# Mutating a nanobody against a PqqA binding protein

The target was a PqqA binding protein from Pseudomonadota.

Target sequence: MSAITRESVPALVPMFRFQWEAAQECHVLLYPEGMVRLSSSAGEILKRVDGDRSVADIVADLKAAFPGADLEQDVLNFLDQARANGWIRA

Starting nanobody, numbered sequentially: EVQLVESGGGLVQPGRSLTLSCAASGSISGYDIIGWYRQAPGKQRELVAAINIFFEILADSVKGRFTISRDNAKNSIYLQMNSLRPEDTALYYCARYDYRRGEYDYWGQGTQVTVSS

Here is the predicted structure of the unmutated complex.
Amino acid sequence: MSAITRESVPALVPMFRFQWEAAQECHVLLYPEGMVRLSSSAGEILKRVDGDRSVADIVADLKAAFPGADLEQDVLNFLDQARANGWIRA
Amino acid sequence: EVQLVESGGGLVQPGRSLTLSCAASGSISGYDIIGWYRQAPGKQRELVAAINIFFEILADSVKGRFTISRDNAKNSIYLQMNSLRPEDTALYYCARYDYRRGEYDYWGQGTQVTVSS
């Protein structure tokens, strides 16, 4: 299986629900068999996963929102792992 | 080479708490996914919780009762188990998940948790 690239266009797999969870003070992914609590950076990445934006677009948006942050490696690694976990397709 | 050693199991009464430790020998990256699994007699091994720098995964059966955490200084991963129930009785394992191969590549020996009166 090849790695996610800057040209990949990720989308959330429909069984997962992405939302803010006030009691947990973090974003979560909900599914029938469990829950994923997300770091703030992972939450910001998943906010931008919509089936329309490429990874390059997501990185650009994140850099604009968080100036000075070096996020590209984290974005690529997180999305690879999310795909391997079956949370997204790309 | 990484080895994982579980500890902290024991016999406890229902409703009590227990902390499991998974100590790693060798380097663990923040990207590495370390998971806690459990296997009760006659049942399949099931995921309890997993963690890396991006996320914590919790099985539905333990959410709200168990938490997972990582201490980089001690090179250790912890499973805090609160409000224990008899159905939590199992052998608990920690393992590193290699997401590129789709398999676990370092299993510990396991630590027994028994919840009974």
């Amino acid at each position: 299986m090849s790695a996610i690239t800057r040209e990949s266009v990720p989308a959330l797999v429909p069984m997962f629900r992405f939302q803010w969870e006030a009691a947990q003070e973090c974003h979560v992914l909900l599914y029938p068999e469990g829950m994923v609590r997300l770091s703030s950076s992972a939450g910001e990445i998943l906010k931008r996963v919509d089936g329309d934006r490429s990874v390059a677009d997501i990185v650009a948006d994140l850099k604009a929102a968080f100036p000075g942050a070096d996020l590209e490696q984290d974005v690529l690694n997180f999305l690879d792992q999310a795909r391997a976990n079956g949370w997204i397709r790309a | 080479e990484v080895q994982l050693v579980e500890s902290g199991g024991g016999l406890v009464q229902p409703g009590r708490s227990l902390t499991l430790s998974c100590a790693a020998s060798g380097s663990i990256s923040g990207y590495d996914i370390i998971g806690w699994y459990r296997q009760a007699p006659g049942k399949q091994r099931e995921l309890v919780a997993a963690i890396n720098i991006f996320f914590e995964i919790l099985a539905d059966s333990v959410k709200g009762r168990f938490t997972i955490s990582r201490d980089n200084a001690k090179n250790s991963i912890y499973l805090q188990m609160n409000s224990l129930r008899p159905e939590d009785t199992a052998l608990y394992y920690c393992a590193r998940y290699d997401y590129r191969r789709g398999e676990y590549d370092y299993w510990g020996q396991g630590t027994q948790v028994t919840v009974s009166s």

Every verdict on binding traces back to a predicted interface: structures and outcomes alike were computed, not measured.

## CDR1 and the CDR2 strand

In round 1, Y31F/L58V was predicted to be a far weaker binder than the starting design, which served as the baseline. The binder's Y31, in CDR1, had hydrogen-bonded to target D74 and rested against N77, while its L58, in CDR2, had paired backbones with target M35. Phenylalanine lacks the tyrosine hydroxyl, and valine is shorter than leucine. The variant could not be placed reliably, and neither mutation could be blamed alone.

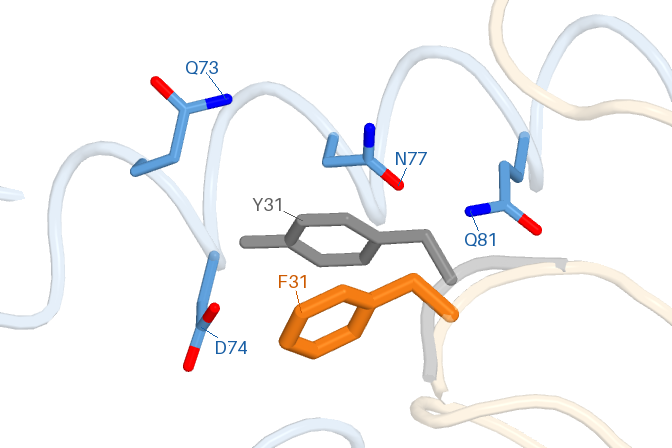
Y31F overlaid on the earlier pose, with the old side chain gray, the new one orange, and target D74, N77 and Q81 blue. The close-ups each come from a single predicted structure, whose polar contacts are dashed; the discussion ignores those that don't recur across predictions.

With Y31L/I57M, round 2 suggested, the nanobody might well bind far less avidly. Besides removing the ring beside target N77, this altered binder I57, which had nestled against target V36 and W87. Flexible methionine may have suited that patch less than branched isoleucine, but the paired mutations and an uncertain pose left the cause open.

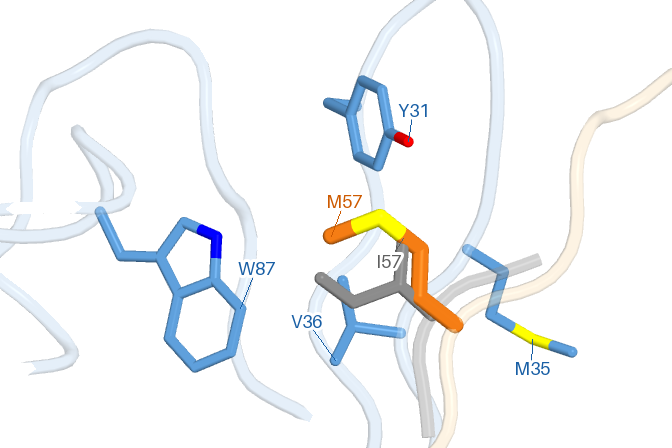
I57M beside the target's Y31, M35, V36 and W87.

## The aromatic pair in CDR2

Computed against the baseline, F55M in round 3 came out negative for binding. Binder F55 had shared target V36 and W87 with I57. Methionine kept the site hydrophobic but yielded no dependable pose, so the flat, rigid ring probably mattered too.

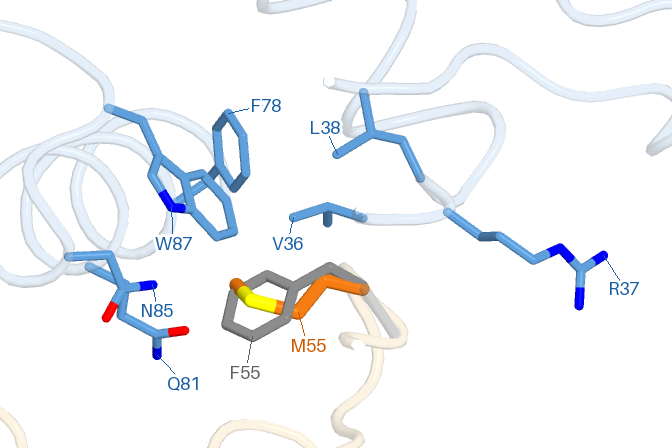
F55M among target V36, L38, F78 and W87.

Applied to the baseline in round 4, F55W strongly disfavored predicted binding. Tryptophan retained an aromatic face for target V36 and W87, yet no clear binding mode emerged. Its larger ring system may not have fitted the space that phenylalanine occupied.

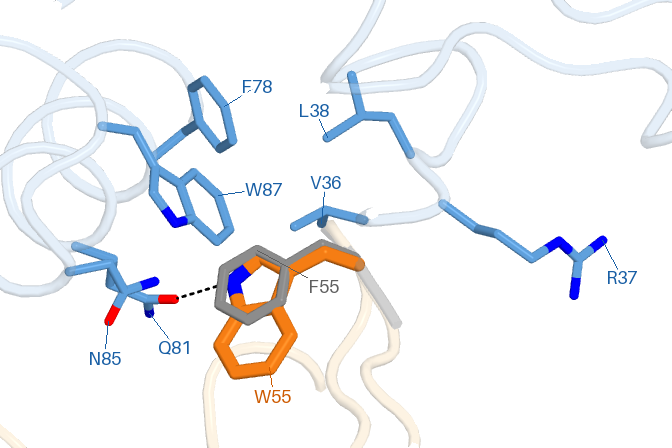
F55W among target V36, F78, N85 and W87.

Modelling F54T/F55R in round 5 suggested much poorer binding. Binder F54 had hydrogen-bonded through its backbone to target S39 and lain against D74, N77 and F78. The variant's contacts were uncertain, but removing both rings and bringing a charge toward target V36 and W87 plausibly undermined the hydrophobic packing.

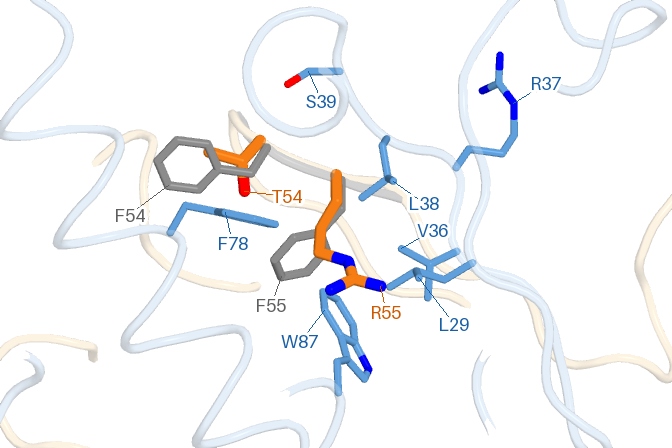
F54T/F55R overlaid on the earlier pose, near target V36, S39, F78 and W87.

## Polar contacts in CDR2

Round 6 tried E56D, a probable impairment in the model. Binder E56 had held target R37 through backbone pairing, packing and a salt bridge. Aspartate carries the same charge on a shorter side chain and is less inclined to form strands. Either could have mattered, though no trustworthy pose was available to check.

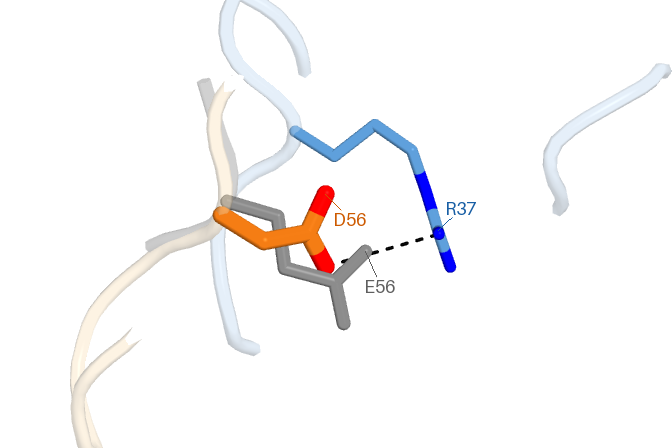
E56D next to target R37.

In round 7, N52I was predicted to make a far weaker binder. The amide of binder N52 had hydrogen-bonded to Q81 on a target helix. Isoleucine's side chain cannot do so, which may explain why the variant found no settled position.

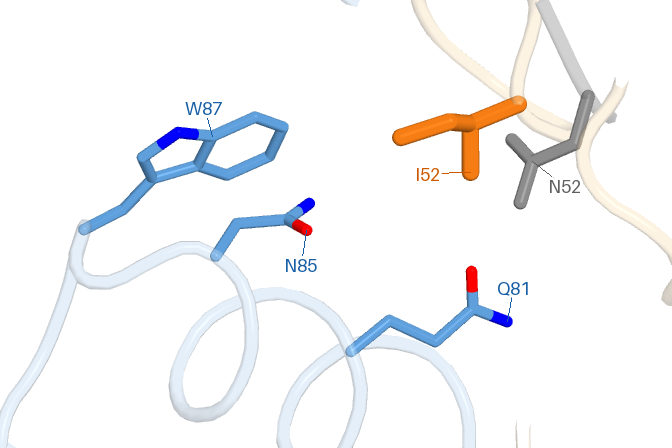
N52I overlaid on the earlier pose, near target Q81, N85 and W87.

With I53T/E56R in round 8, the nanobody was expected to bind much less avidly. Binder I53 had only grazed target S39, whereas E56 had formed the salt bridge to target R37. Repulsion between arginines was a reasonable suspect, although the pose was unresolved and E56R was not tested alone.

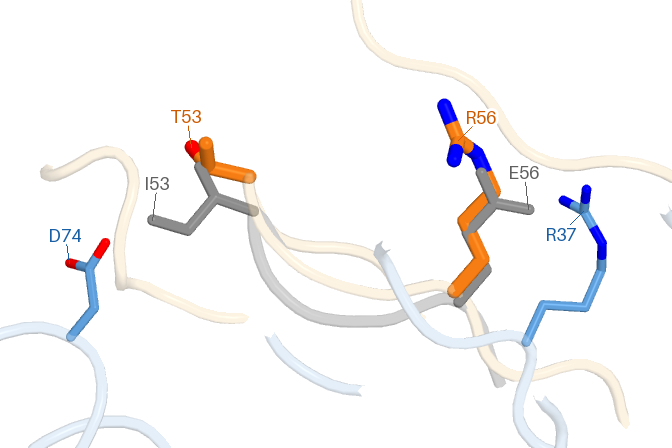
I53T/E56R overlaid on the earlier pose, with target R37 and D74.

## Along the target strand

Computed against the baseline, L58F in round 9 was strongly positive for binding. Binder F58 kept leucine's backbone pairing with target M35 and added packing against M35 and R37. Residues two apart on a strand point the same way, so the ring probably bridged the methionine and the arginine's long side chain. This variant became the baseline.

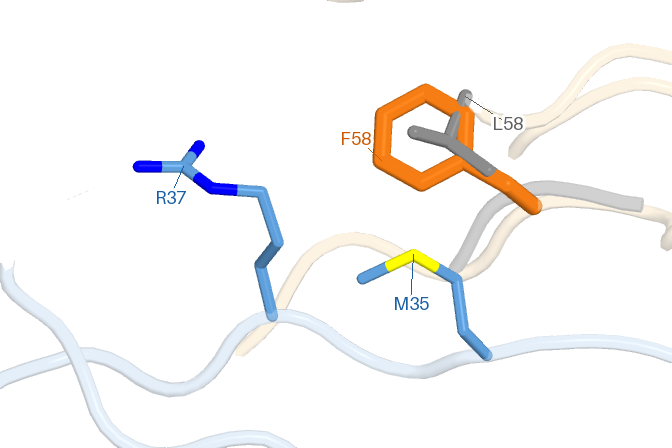
L58F beside target M35 and R37.

Applied to that baseline in round 10, Y31N/F58L heavily disfavored modelled binding and left the pose in doubt. It removed the binder rings that had met target N77 at one site and M35 and R37 at the other. Undoing L58F likely explained some of the loss, but asparagine's share was unknown.

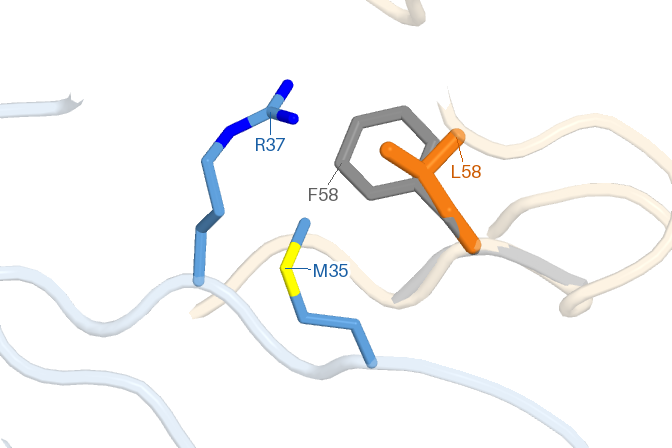
F58L beside target M35 and R37.

## The target helix and the salt bridge

Modelling E56R/Y99R in round 11 suggested far poorer binding. Binder Y99, in CDR3, had leaned on target D80, Q81 and A84. Arginine there might in principle have paired with D80, but no credible pose showed this. The charge reversal facing target R37 was again a possible cause.

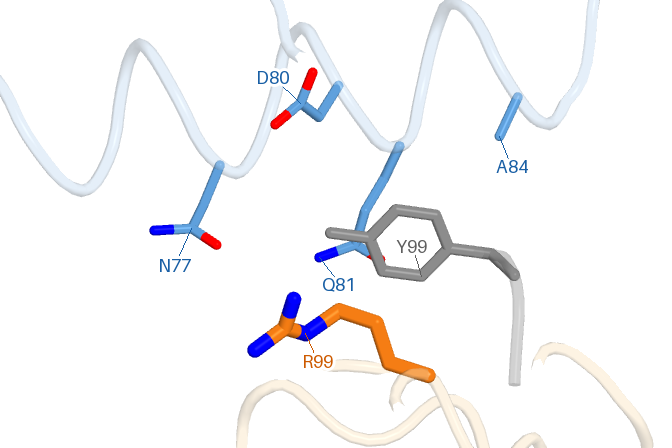
Y99R overlaid on the earlier pose, near target D80, Q81 and A84.

Round 12 tried Y31T, a probable wash by prediction. Binder T31 gave up tyrosine's contacts with target D74 and N77, and its backbone hydrogen-bonded to target Q81 instead. The tyrosine thus appeared replaceable in this background. The baseline stayed unchanged.

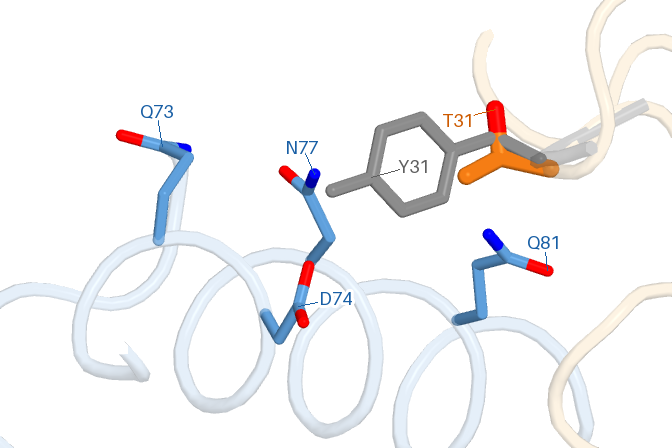
Y31T near target Q73, D74, N77 and Q81.

In round 13, E56D/Y99F was computed to be a much weaker binder than the baseline. Binder D56 kept the backbone pairing and salt bridge with target R37 and also packed against it, so aspartate could reach. Binder F99 still touched target Q81 and A84, but no longer D80.

Nearby, binder F58 lost its packing on target M35, binder F55 traded target F78 for L38, and binder F54 gained target Q81. The shorter acid may have shifted CDR2, but its effect could not be separated from that of Y99F.

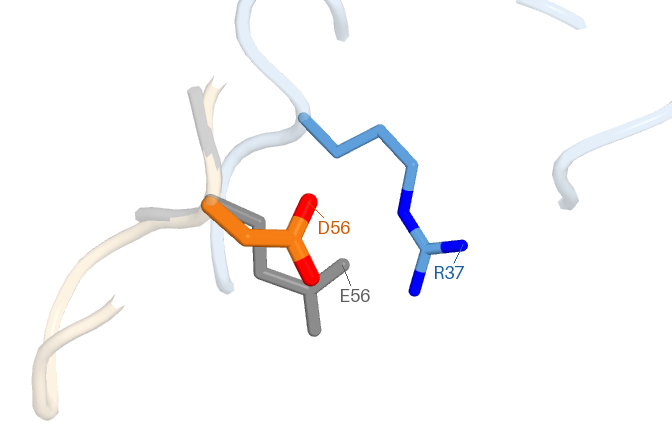
E56D with target R37.

With Y31L/Y97G in round 14, the nanobody was predicted to bind more avidly. Binder L31 lost the hydrogen bond to target D74, kept packing on N77 and gained a backbone hydrogen bond to Q81. Binder position 97, in CDR3, made no lasting target contact before or after. Packing of binder F55 on target F78 and binder Y99 on target D80 disappeared. These contacts did not clearly explain the gain, and both mutations entered the baseline together.

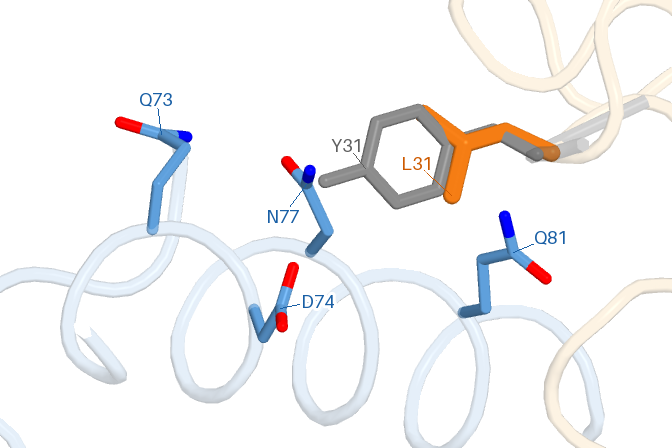
Y31L near target Q73, D74, N77 and Q81.

Computed against this baseline, N52T in round 15 was negative for binding. Like asparagine, binder T52 hydrogen-bonded to target Q81, and binder F55 even gained packing on target L38 and F78. The contacts therefore did not account for the decline.

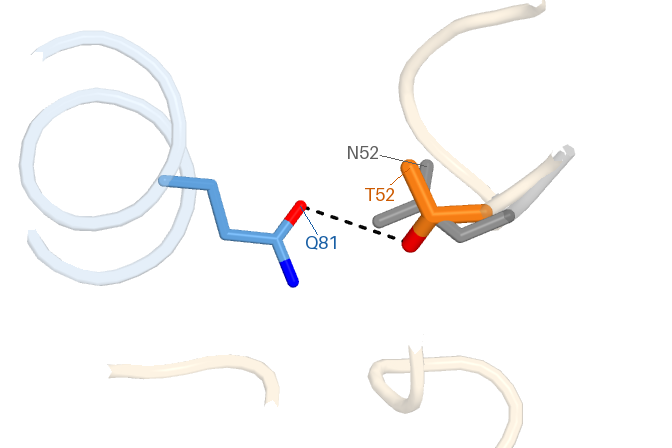
N52T next to target Q81.

## The patch at target V36 and W87

Applied to the baseline in round 16, F55L sharply disfavored predicted binding, with no reliable placement on the target. Leucine offered target V36 and W87 a smaller, branched surface in place of a ring. Together with the methionine and tryptophan results, this implied a preference for phenylalanine's particular size and shape.

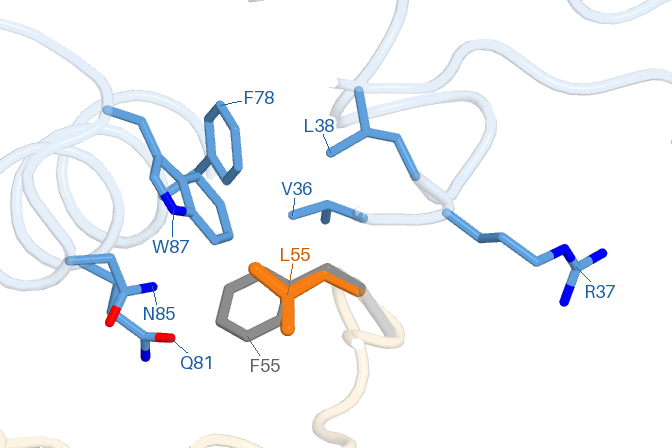
F55L overlaid on the earlier pose, among target V36, L38, F78 and W87.

Modelling I57Y/F58V in round 17 suggested much poorer binding. Tyrosine may have crowded target V36 and W87, where binder I57 had sat, while valine lacked the ring that had covered target M35 and R37. The pose was too uncertain to distinguish these explanations.

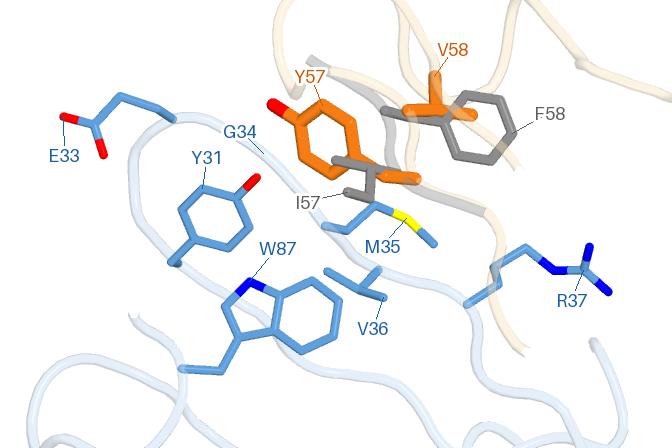
I57Y/F58V overlaid on the earlier pose, near target M35, V36, R37 and W87.

Round 18 tried I57T, which the prediction marked as a probable large impairment. Binder T57 lost the packing on target V36 and W87 without finding another stable partner, and the nanobody adopted a different pose. Threonine is branched like isoleucine but smaller and polar, so hydrophobic bulk here probably helped hold the orientation.

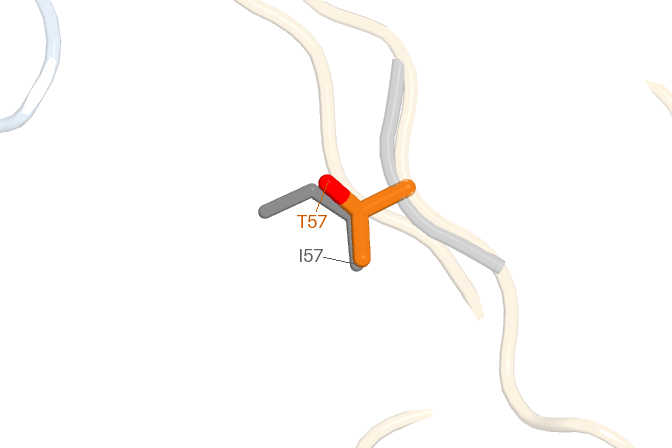
I57T, with the old binder overlaid on the new pose.

## The whole interface

The best design came from round 14, carried Y31L/L58F/Y97G, and was predicted to bind far better than the start, with a confidently modelled interface.

Final sequence: EVQLVESGGGLVQPGRSLTLSCAASGSISGLDIIGWYRQAPGKQRELVAAINIFFEIFADSVKGRFTISRDNAKNSIYLQMNSLRPEDTALYYCARGDYRRGEYDYWGQGTQVTVSS

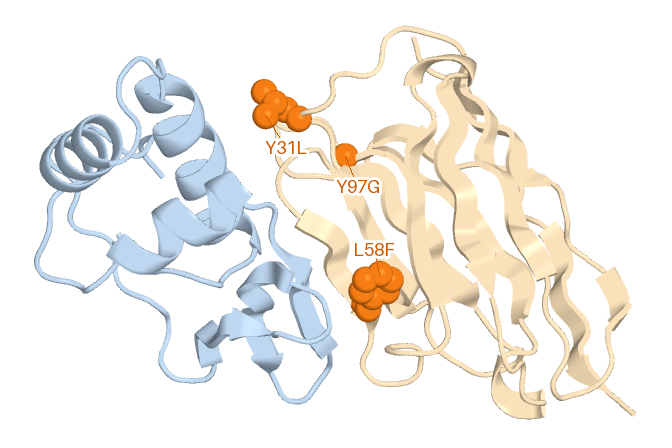
The final complex, with the target pale blue, the binder pale orange and the Y31L/L58F/Y97G changes as orange spheres.

The predictions favored a binder whose CDR2 and adjoining framework ran along the target strand, with binder residues 54, 56, 58 and 60 pairing backbones with target S39, R37, M35 and E33, respectively. On that frame, they preferred binder F55 and I57 against target V36 and W87, E56 opposite target R37, and N52 opposite target Q81. Phenylalanine at binder position 58, covering target M35 and R37, gave the only gain traced to a single mutation.

Binder position 31 was more tolerant, accepting threonine, or leucine alongside Y97G. Binder F54 and Y99 changed only in double mutants that fared badly, so keeping them was the cautious reading. The predictions argued against resizing F55, making position 57 small and polar, replacing N52 with isoleucine or threonine, and shortening E56 or, less certainly, reversing its charge.